# Editing a minibinder against an Enterocloster AhpC/TSA domain protein

A tryptophan at the end of a helix is the landmark of this site, offering a broad aromatic face for a binder to lean on. The target is an alkyl hydroperoxide reductase subunit C/thiol specific antioxidant domain-containing protein from Enterocloster, and the binder has 84 residues. All structures and binding effects here are inferred by computation, not observed.

Target sequence: MARLQQGNRMPDFKFCTPYAGEGSVRGLMEDGPYHRFAFIFLRYYGCTLCQYDMHRYTETYSEITAGGGGFCVVLQSGPETVRRELGENVLPYTVICDPERRLYEALEIQPAADSGQLMGGDTLAKVAEARKWFTHKEYEGEELQMPAVFVVDRELRLTYVKYGENAGDVPGPEELKKLLEMGAEKETR

Starting binder: MKFEKPIPPFGKEEDGKIYIRTHARKGDSYYRVSIEKDKGSTLWKVKVHDLNTPDKPPVKEFTINLSPDKPNEVAKAVVEKLNQ

This is the structural model for those sequences.
Amino acid sequence: MARLQQGNRMPDFKFCTPYAGEGSVRGLMEDGPYHRFAFIFLRYYGCTLCQYDMHRYTETYSEITAGGGGFCVVLQSGPETVRRELGENVLPYTVICDPERRLYEALEIQPAADSGQLMGGDTLAKVAEARKWFTHKEYEGEELQMPAVFVVDRELRLTYVKYGENAGDVPGPEELKKLLEMGAEKETR
Amino acid sequence: MKFEKPIPPFGKEEDGKIYIRTHARKGDSYYRVSIEKDKGSTLWKVKVHDLNTPDKPPVKEFTINLSPDKPNEVAKAVVEKLNQ
């Protein structure tokens, strides 16, 4: 499948969670109150960048979702790792476990070409900050795996797509909030 | 209602202080538990913030005297005290 672009329709893929079993993109949107929903593909929980971003998202969840949006995080980590490292049902957002990398491959979220690309931009500075709080843990899946972000509306149309340019290229809480609110107020009036 | 088992804690050492942080659920609400002390001390300062209003003052604030410095042991003791 070619890389997705803004305006494309998000595939209705099935997914696994560590706490609630299986779900699907359509089911999530039909069952939830979200006018916008973000799928944030990270790497794996042992990565200090992933730990840093996930804990920042946890601490700012109410601010990020204040406008009626929602989000989830996708990891190459298996459900056993997530249950061990994040506890049972303590996160305000869903974690999707993709240890076989089926979702990464289907959405064309490819690994970096090399470690130079993976660690490009401001990634090393972000790693230094993350390592003040977190220790690198178990490696899982593809080490060079890059992040990506997909935001959908209720019709599963992509309102935003970003294939990350380095390992740290994910939205911070303020940017994620803006992505979840982009165009939503105008559509509901 | 009681605080449920928190996530495994994380933390750092900076400027002669030890910081430990964890998150815990109580009912449908999520909380940040921030725990810190000076190196060499056994007296920990604890603040609990409601993550729906993280910029508001802590909903609980207290000290606890603990000899162990391991984050898991400290977080467990703090949550047990919160549930007393």

That tryptophan is target W133. The site also includes a helix bearing H55, T58, E59 and S62, and a stretch from E85 to P92 that is mostly loop. Each mutant is built on, and compared with, the working design, meaning the best so far.

## F10G and H23Y

Binder F10, on the first strand, rests against target H55, W133 and F134. Binder H23, on the second, contacts H55 and T58 and hydrogen bonds to E59. The calculation strongly disfavors this mutant and finds no reliable pose. Losing the phenyl ring could explain that, though the edits are not separated.

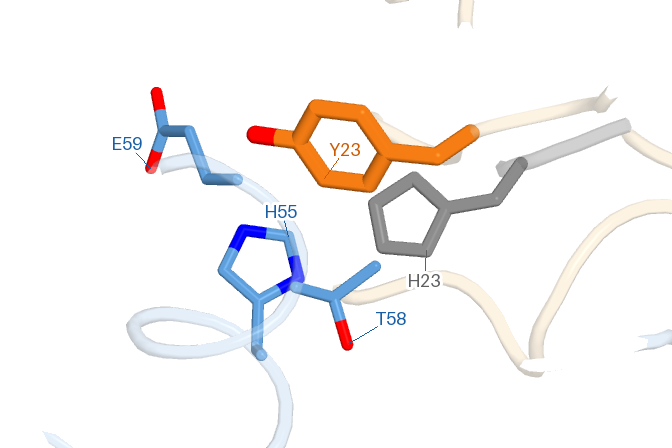
H23Y near target H55, T58 and E59, with the old side chain gray, the new one orange and target residues blue. Dashes in these pictures mark polar contacts in a single prediction; the description keeps to bonds found in a majority of the models.

## E4A, H23Y and A24T

H23 is edited again, alongside binder E4 in the N-terminal loop and A24 on the second strand, neither of which has a steady contact. This mutant is a better predicted binder and becomes the working design.

Y23 hydrogen bonds to both H55 and E59 and reaches target L91. A4 meets target E88, and T24 grazes V90. Tyrosine's reach and the removal of an acid near E88 may both contribute. F10G now looks the likelier cause of the earlier loss.

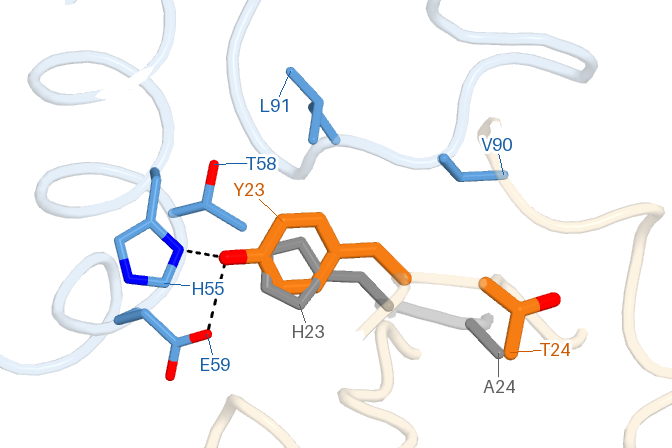
H23Y and A24T with target H55, T58, E59, V90 and L91.

## G11S, R21V and N72Q

Binder G11 makes a backbone hydrogen bond with W133. Binder R21 lies against H55 and W133 and forms a salt bridge with E59, while helical N72 has no steady contact. The edits are predicted to be tolerated, without gain, so the working design stays.

S11 loses the hydrogen bond, and V21 keeps only W133. Apparently neither that bond nor the salt bridge is essential.

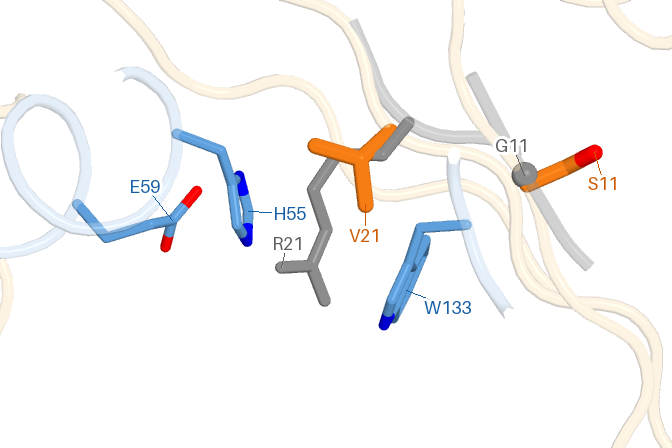
R21V and G11S with target H55, E59 and W133.

## R25I, L51R and P54S

Binder R25 hydrogen bonds to the backbone of target E88 and N89 and lies against V90. In a binder loop, L51 bonds to target S62 through its backbone, and P54 skims E59 and S62. The combination is predicted to be very damaging, with no dependable pose. Isoleucine cannot replace arginine's hydrogen bonds, which is one plausible cause.

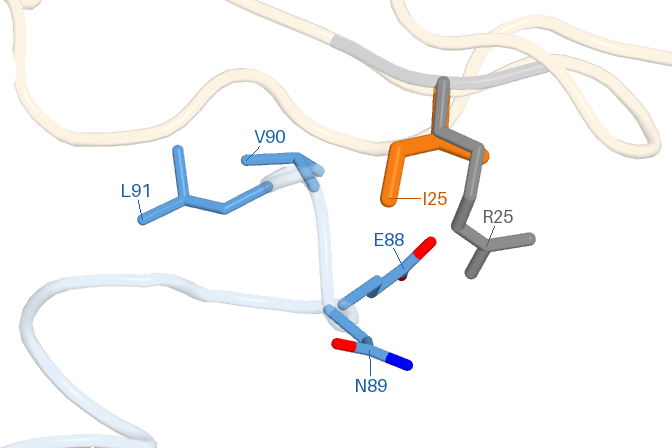
R25I laid onto the earlier design's pose, with target E88, N89, V90 and L91.

## I7N and N52L

Binder loop residue I7 sits against target L86 and V90, and the backbone of binder N52 bonds to S62. A much weaker binder is expected.

N7 gains a hydrogen bond to the L86 backbone but leaves V90, as does R25. L52 keeps the S62 bond and adds target Y61. Perhaps a polar amide suits this greasy spot poorly, though N52L may share the blame.

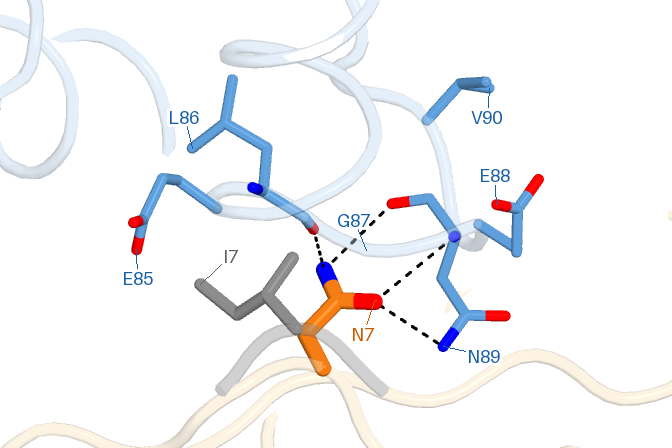
I7N beside the target stretch from E85 to V90.

## F10A, Y30F and N52A

F10 contacts H55, W133 and F134, and N52 bonds to S62. Binder Y30, on the third strand, covers target V90, L91 and P92. These edits are expected to hurt badly.

A10 no longer reaches H55, A52 only brushes S62, and Y23 loses its H55 hydrogen bond. F30 keeps tyrosine's partners, so any cost of removing the hydroxyl is not visible in its contacts.

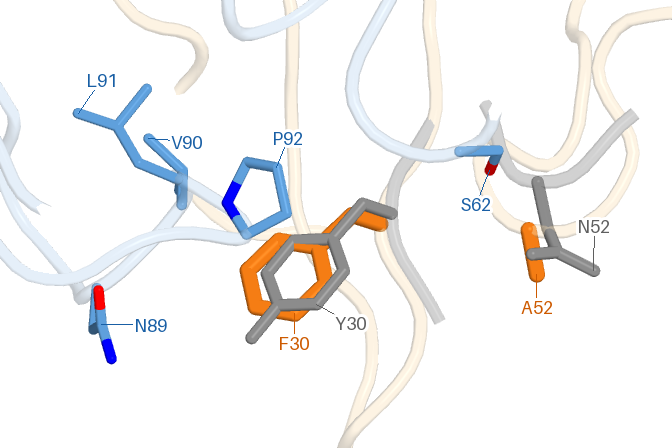
Y30F and N52A with target S62, N89, V90, L91 and P92.

## I7G and P8L

I7 contacts L86 and V90, and its loop neighbor P8 touches target E85. The calculation strongly favors this pair, which is carried forward.

L8 reaches into a largely hydrophobic patch of target Y45, M54, H55 and L91, and forms a backbone hydrogen bond with E85. G7 only skims the target, while binder K5 now bonds to the E88 backbone. Replacing proline frees a backbone NH, and glycine may let the loop bend to seat the leucine. Neither edit is tested alone.

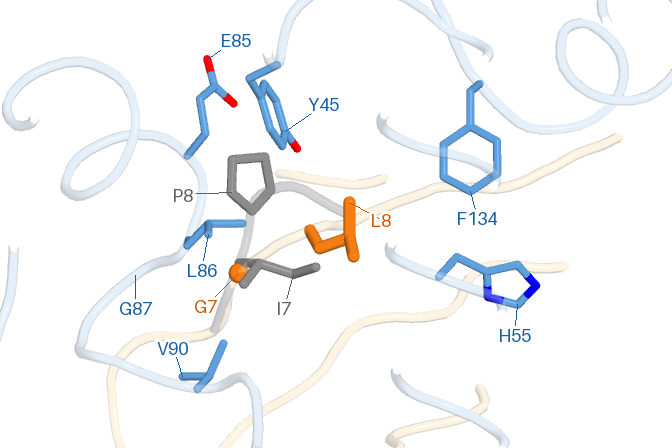
P8L and I7G, with the old binder laid onto the new pose, among target Y45, H55, E85, L86, G87, V90 and F134.

## L8M, K12E and R21H

L8 occupies its new patch, binder K12 leans on W133, and R21 now lacks a steady partner. Predicted binding is about unchanged, and the edits are not kept.

M8 retains leucine's contacts and adds target Q51, L86 and F134. E12 and H21 both touch W133. The patch seems to accept either flexible hydrophobe, and more contacts need not mean a gain.

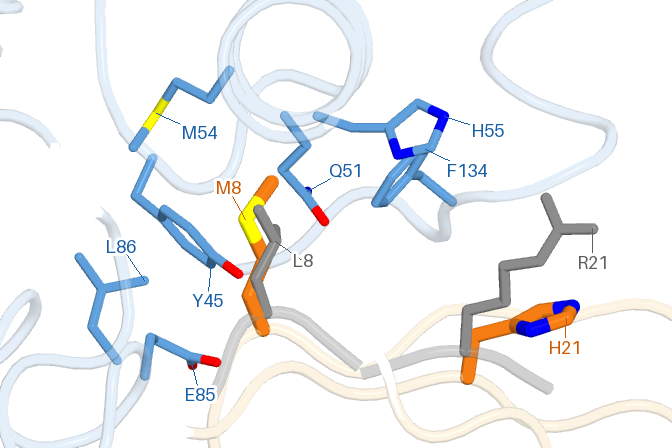
L8M and R21H with target Y45, Q51, M54, H55, E85, L86 and F134.

## F10L, K12E and T24S

F10 and K12 both touch W133, with F10 also against H55 and F134, and T24 grazes V90. This is a far poorer predicted binder, lacking a reliable pose. Since K12E was just tolerated, suspicion falls on T24S or F10L, whose branched side chain may fit poorly among the target's rings.

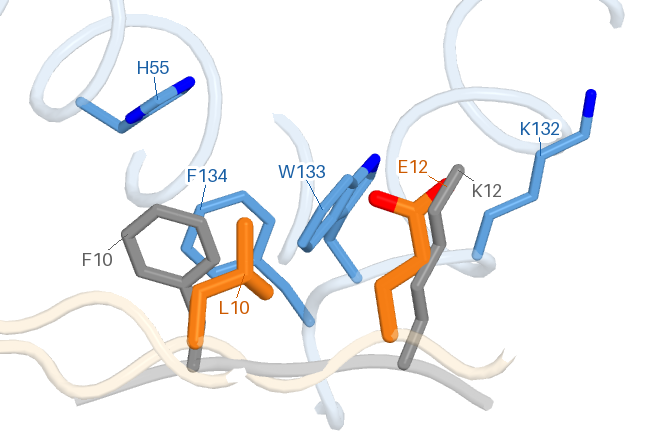
F10L and K12E laid onto the earlier design's pose, with target H55, K132, W133 and F134.

## F10N, G11F and Y30W

F10 and G11 hold the W133 side of the site, and Y30 covers V90 through P92. The calculation heavily disfavors the mutant and cannot place it with confidence. A polar residue among rings, or added bulk at 11 or 30, could each be responsible.

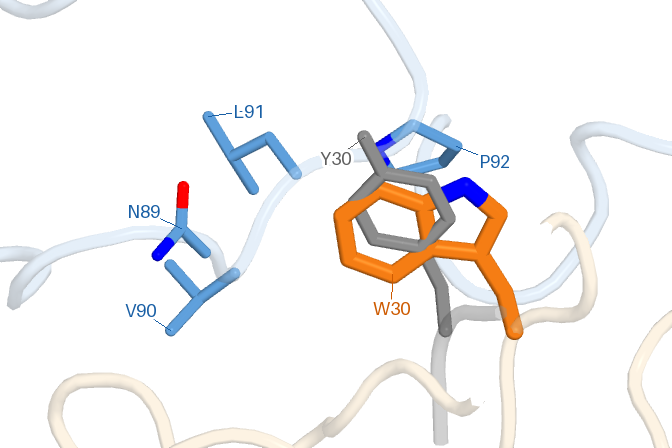
Y30W with target N89, V90, L91 and P92.

## F10Y, G11F and L51N

Here the edits fall on F10 in the aromatic cluster, G11 with its W133 bond, and L51 with its S62 bond. Predicted binding drops steeply, and no convincing pose emerges. G11F is shared with the previous mutant, hinting that a large ring does not fit where serine does.

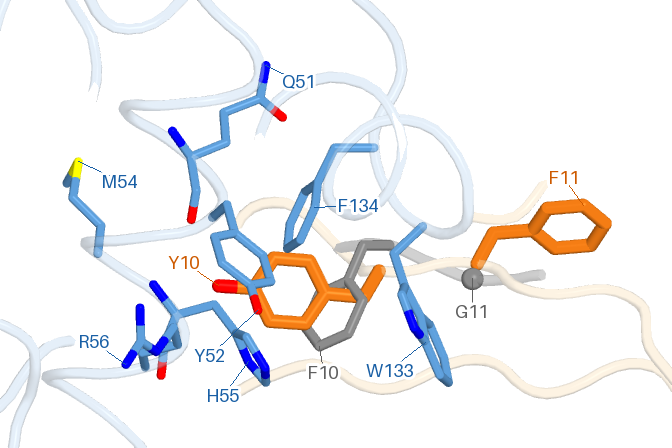
F10Y and G11F laid onto the earlier design's pose, with target Q51, Y52, M54, H55, R56, W133 and F134.

## G7K, K12L and R32K

G7 skims the target around L86 and G87, K12 touches W133, and binder R32, on the third strand, forms a salt bridge with E59. The set is predicted to be highly damaging and yields no trustworthy pose. A side chain at 7 may obstruct the loop's new fit, though the other edits cannot be excluded.

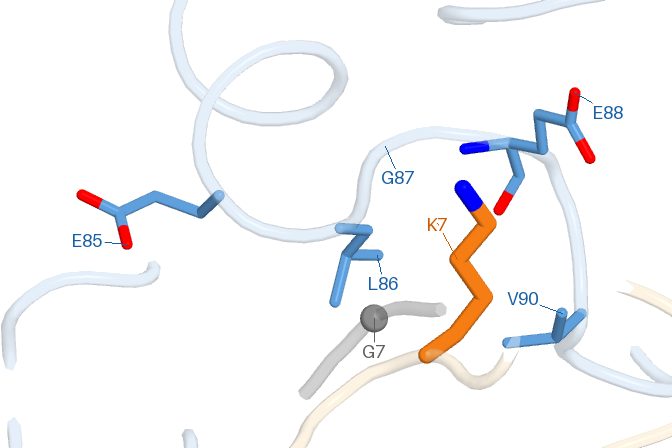
G7K with target E85, L86, G87, E88 and V90.

## G7L, R25L and P54A

G7 lies along the target loop, R25 bonds to that loop's backbone, and P54 brushes E59 and S62. This mutant is expected to be a far weaker binder, again without a settled pose. It repeats earlier suspects: bulk at 7, an aliphatic residue at 25, and loss of the proline at 54.

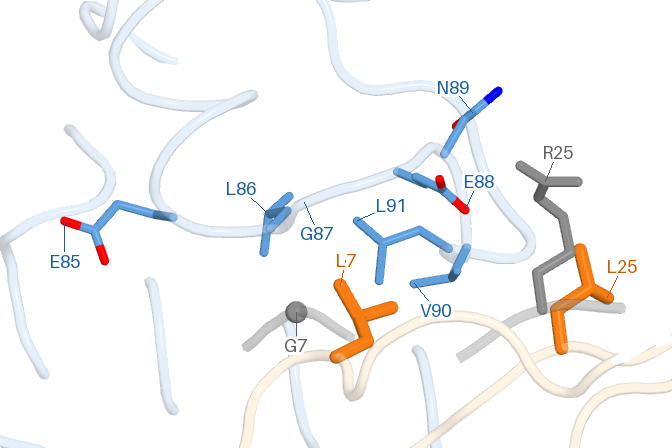
G7L and R25L beside the target stretch from E85 to L91.

## F10G and Y30H

F10 contacts H55, W133 and F134, while Y30 contacts V90, L91 and P92. The pair is predicted to be tolerated, scoring no clear gain, and is not adopted.

G10 hardly touches the target. H30 keeps tyrosine's partners and adds a hydrogen bond to the L91 backbone. That bond, or the anchor now provided by L8, may make up for the missing ring. F10 is therefore not indispensable in every setting.

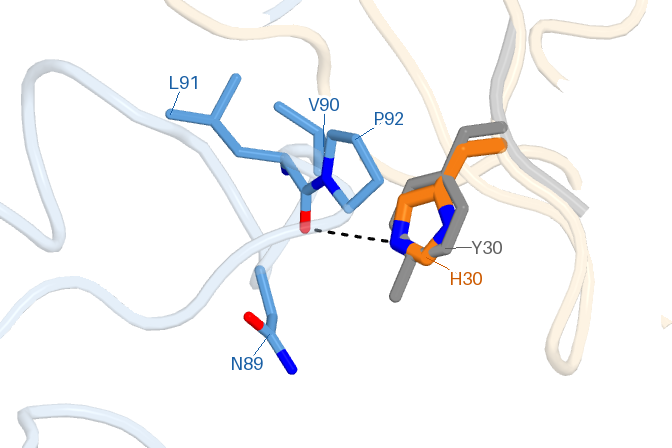
Y30H with target N89, V90, L91 and P92.

## K5R, G11S and R21I

K5 lies against target G87 and E88 and hydrogen bonds with E88 through its backbone. G11 bonds to W133, and R21 has no steady contact. The calculation is roughly indifferent, so the working design stands.

R5 keeps the backbone pairing, S11 loses its bond, and I21 touches W133. L8 slips away from Y45, M54 and H55. The contacts do not explain why this costs so little.

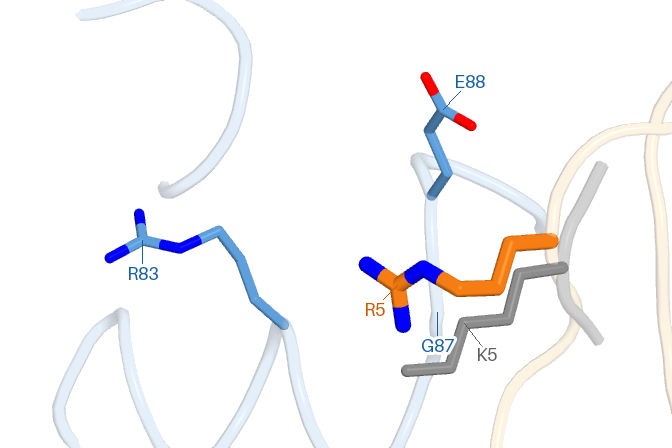
K5R with target R83, G87 and E88.

## A4D, Y30F and N52H

A4 lightly touches E88 and V90, Y30 covers V90 through P92, and N52 now only grazes S62. The edits are expected to hurt substantially.

F30 and H52 keep their predecessors' contacts, but D4 sits against E88, and K5 loses its hydrogen bonds there. Repulsion between the acids could be dislodging the loop, though Y30F is also a repeat suspect.

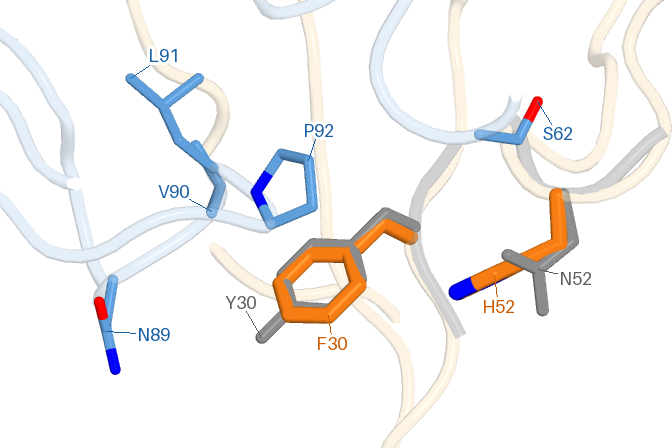
Y30F and N52H with target S62, N89, V90, L91 and P92.

## Y30F and L51D

Y30 covers the same hydrophobic stretch, and L51 makes its backbone bond to S62. The result is a much poorer predicted binder with no credible pose. Aspartate near target E59 may be repelled. Every mutant containing Y30F has also fared badly, although that edit never appears alone.

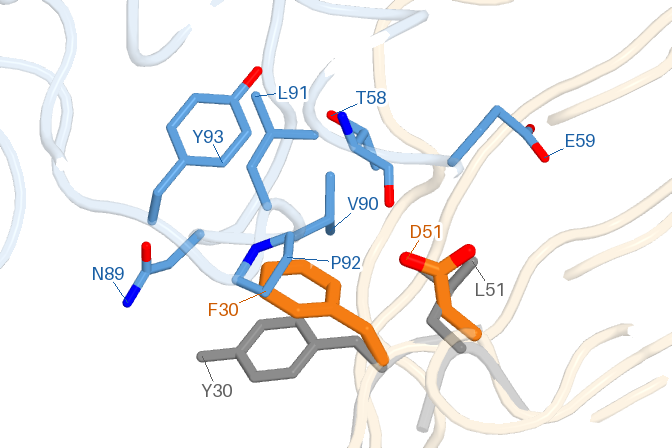
Y30F and L51D laid onto the earlier design's pose, with target T58, E59 and N89 through Y93.

## K5R, R21V and R32M

K5 bonds to E88, R21 has no steady partner, and R32 pairs with E59. This mutant is expected to be a stronger binder and becomes the working design.

R5 keeps the E88 bonds and adds hydrogen bonds to the backbone of target R83 and R84, at the end of a helix. V21 grazes W133. M32 gives up the salt bridge, and Y23 also releases E59. Arginine capping the helix is a plausible benefit, but K5R appeared earlier without a gain, so the combination gets the credit.

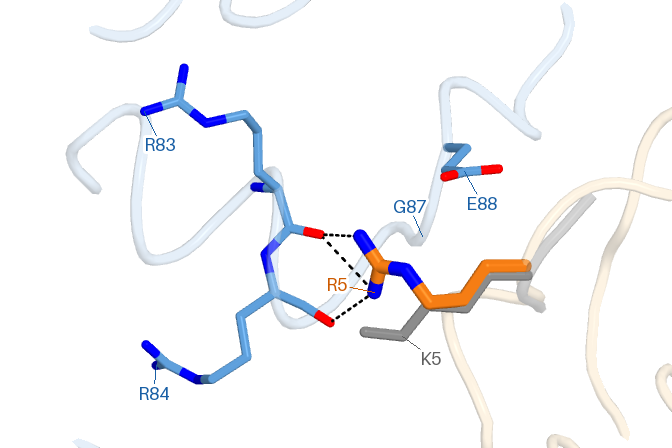
K5R with target R83, R84, G87 and E88.

## The final design

That last mutant is the overall best, a far better predicted binder than the start, with a confidently modelled interface. It carries E4A, K5R, I7G, P8L, R21V, H23Y, A24T and R32M.

Final sequence: MKFARPGLPFGKEEDGKIYIVTYTRKGDSYYMVSIEKDKGSTLWKVKVHDLNTPDKPPVKEFTINLSPDKPNEVAKAVVEKLNQ

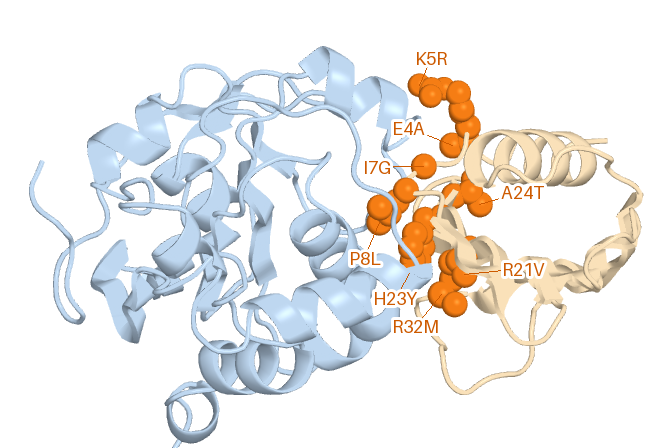
The final complex, with the target pale blue, the binder pale orange and side chains that differ from the start as orange spheres.

## What this target wants

The predictions favor a binder loop that pairs with the backbone of target E85 and E88, with glycine at binder position 7 and leucine or methionine at 8 reaching toward target Y45, M54 and H55. They also favor long hydrogen bond donors for the target's exposed carbonyls, supplied here by binder R5 and R25.

On the strands, they support tyrosine at 23 against target H55, and a ring with a polar group, tyrosine or histidine, at 30 over V90 through P92. Beside target W133, phenylalanine at 10 and a small residue at 11 are the safer choices. Binder position 21 is permissive, and salt bridges to target E59 appear dispensable.

The calculations argue against bulk at 11, refilling 7 once leucine is at 8, aliphatic residues at 25, Y30F, replacing L51, and an acid near target E88. These warnings all come from combined edits, so each remains an inference.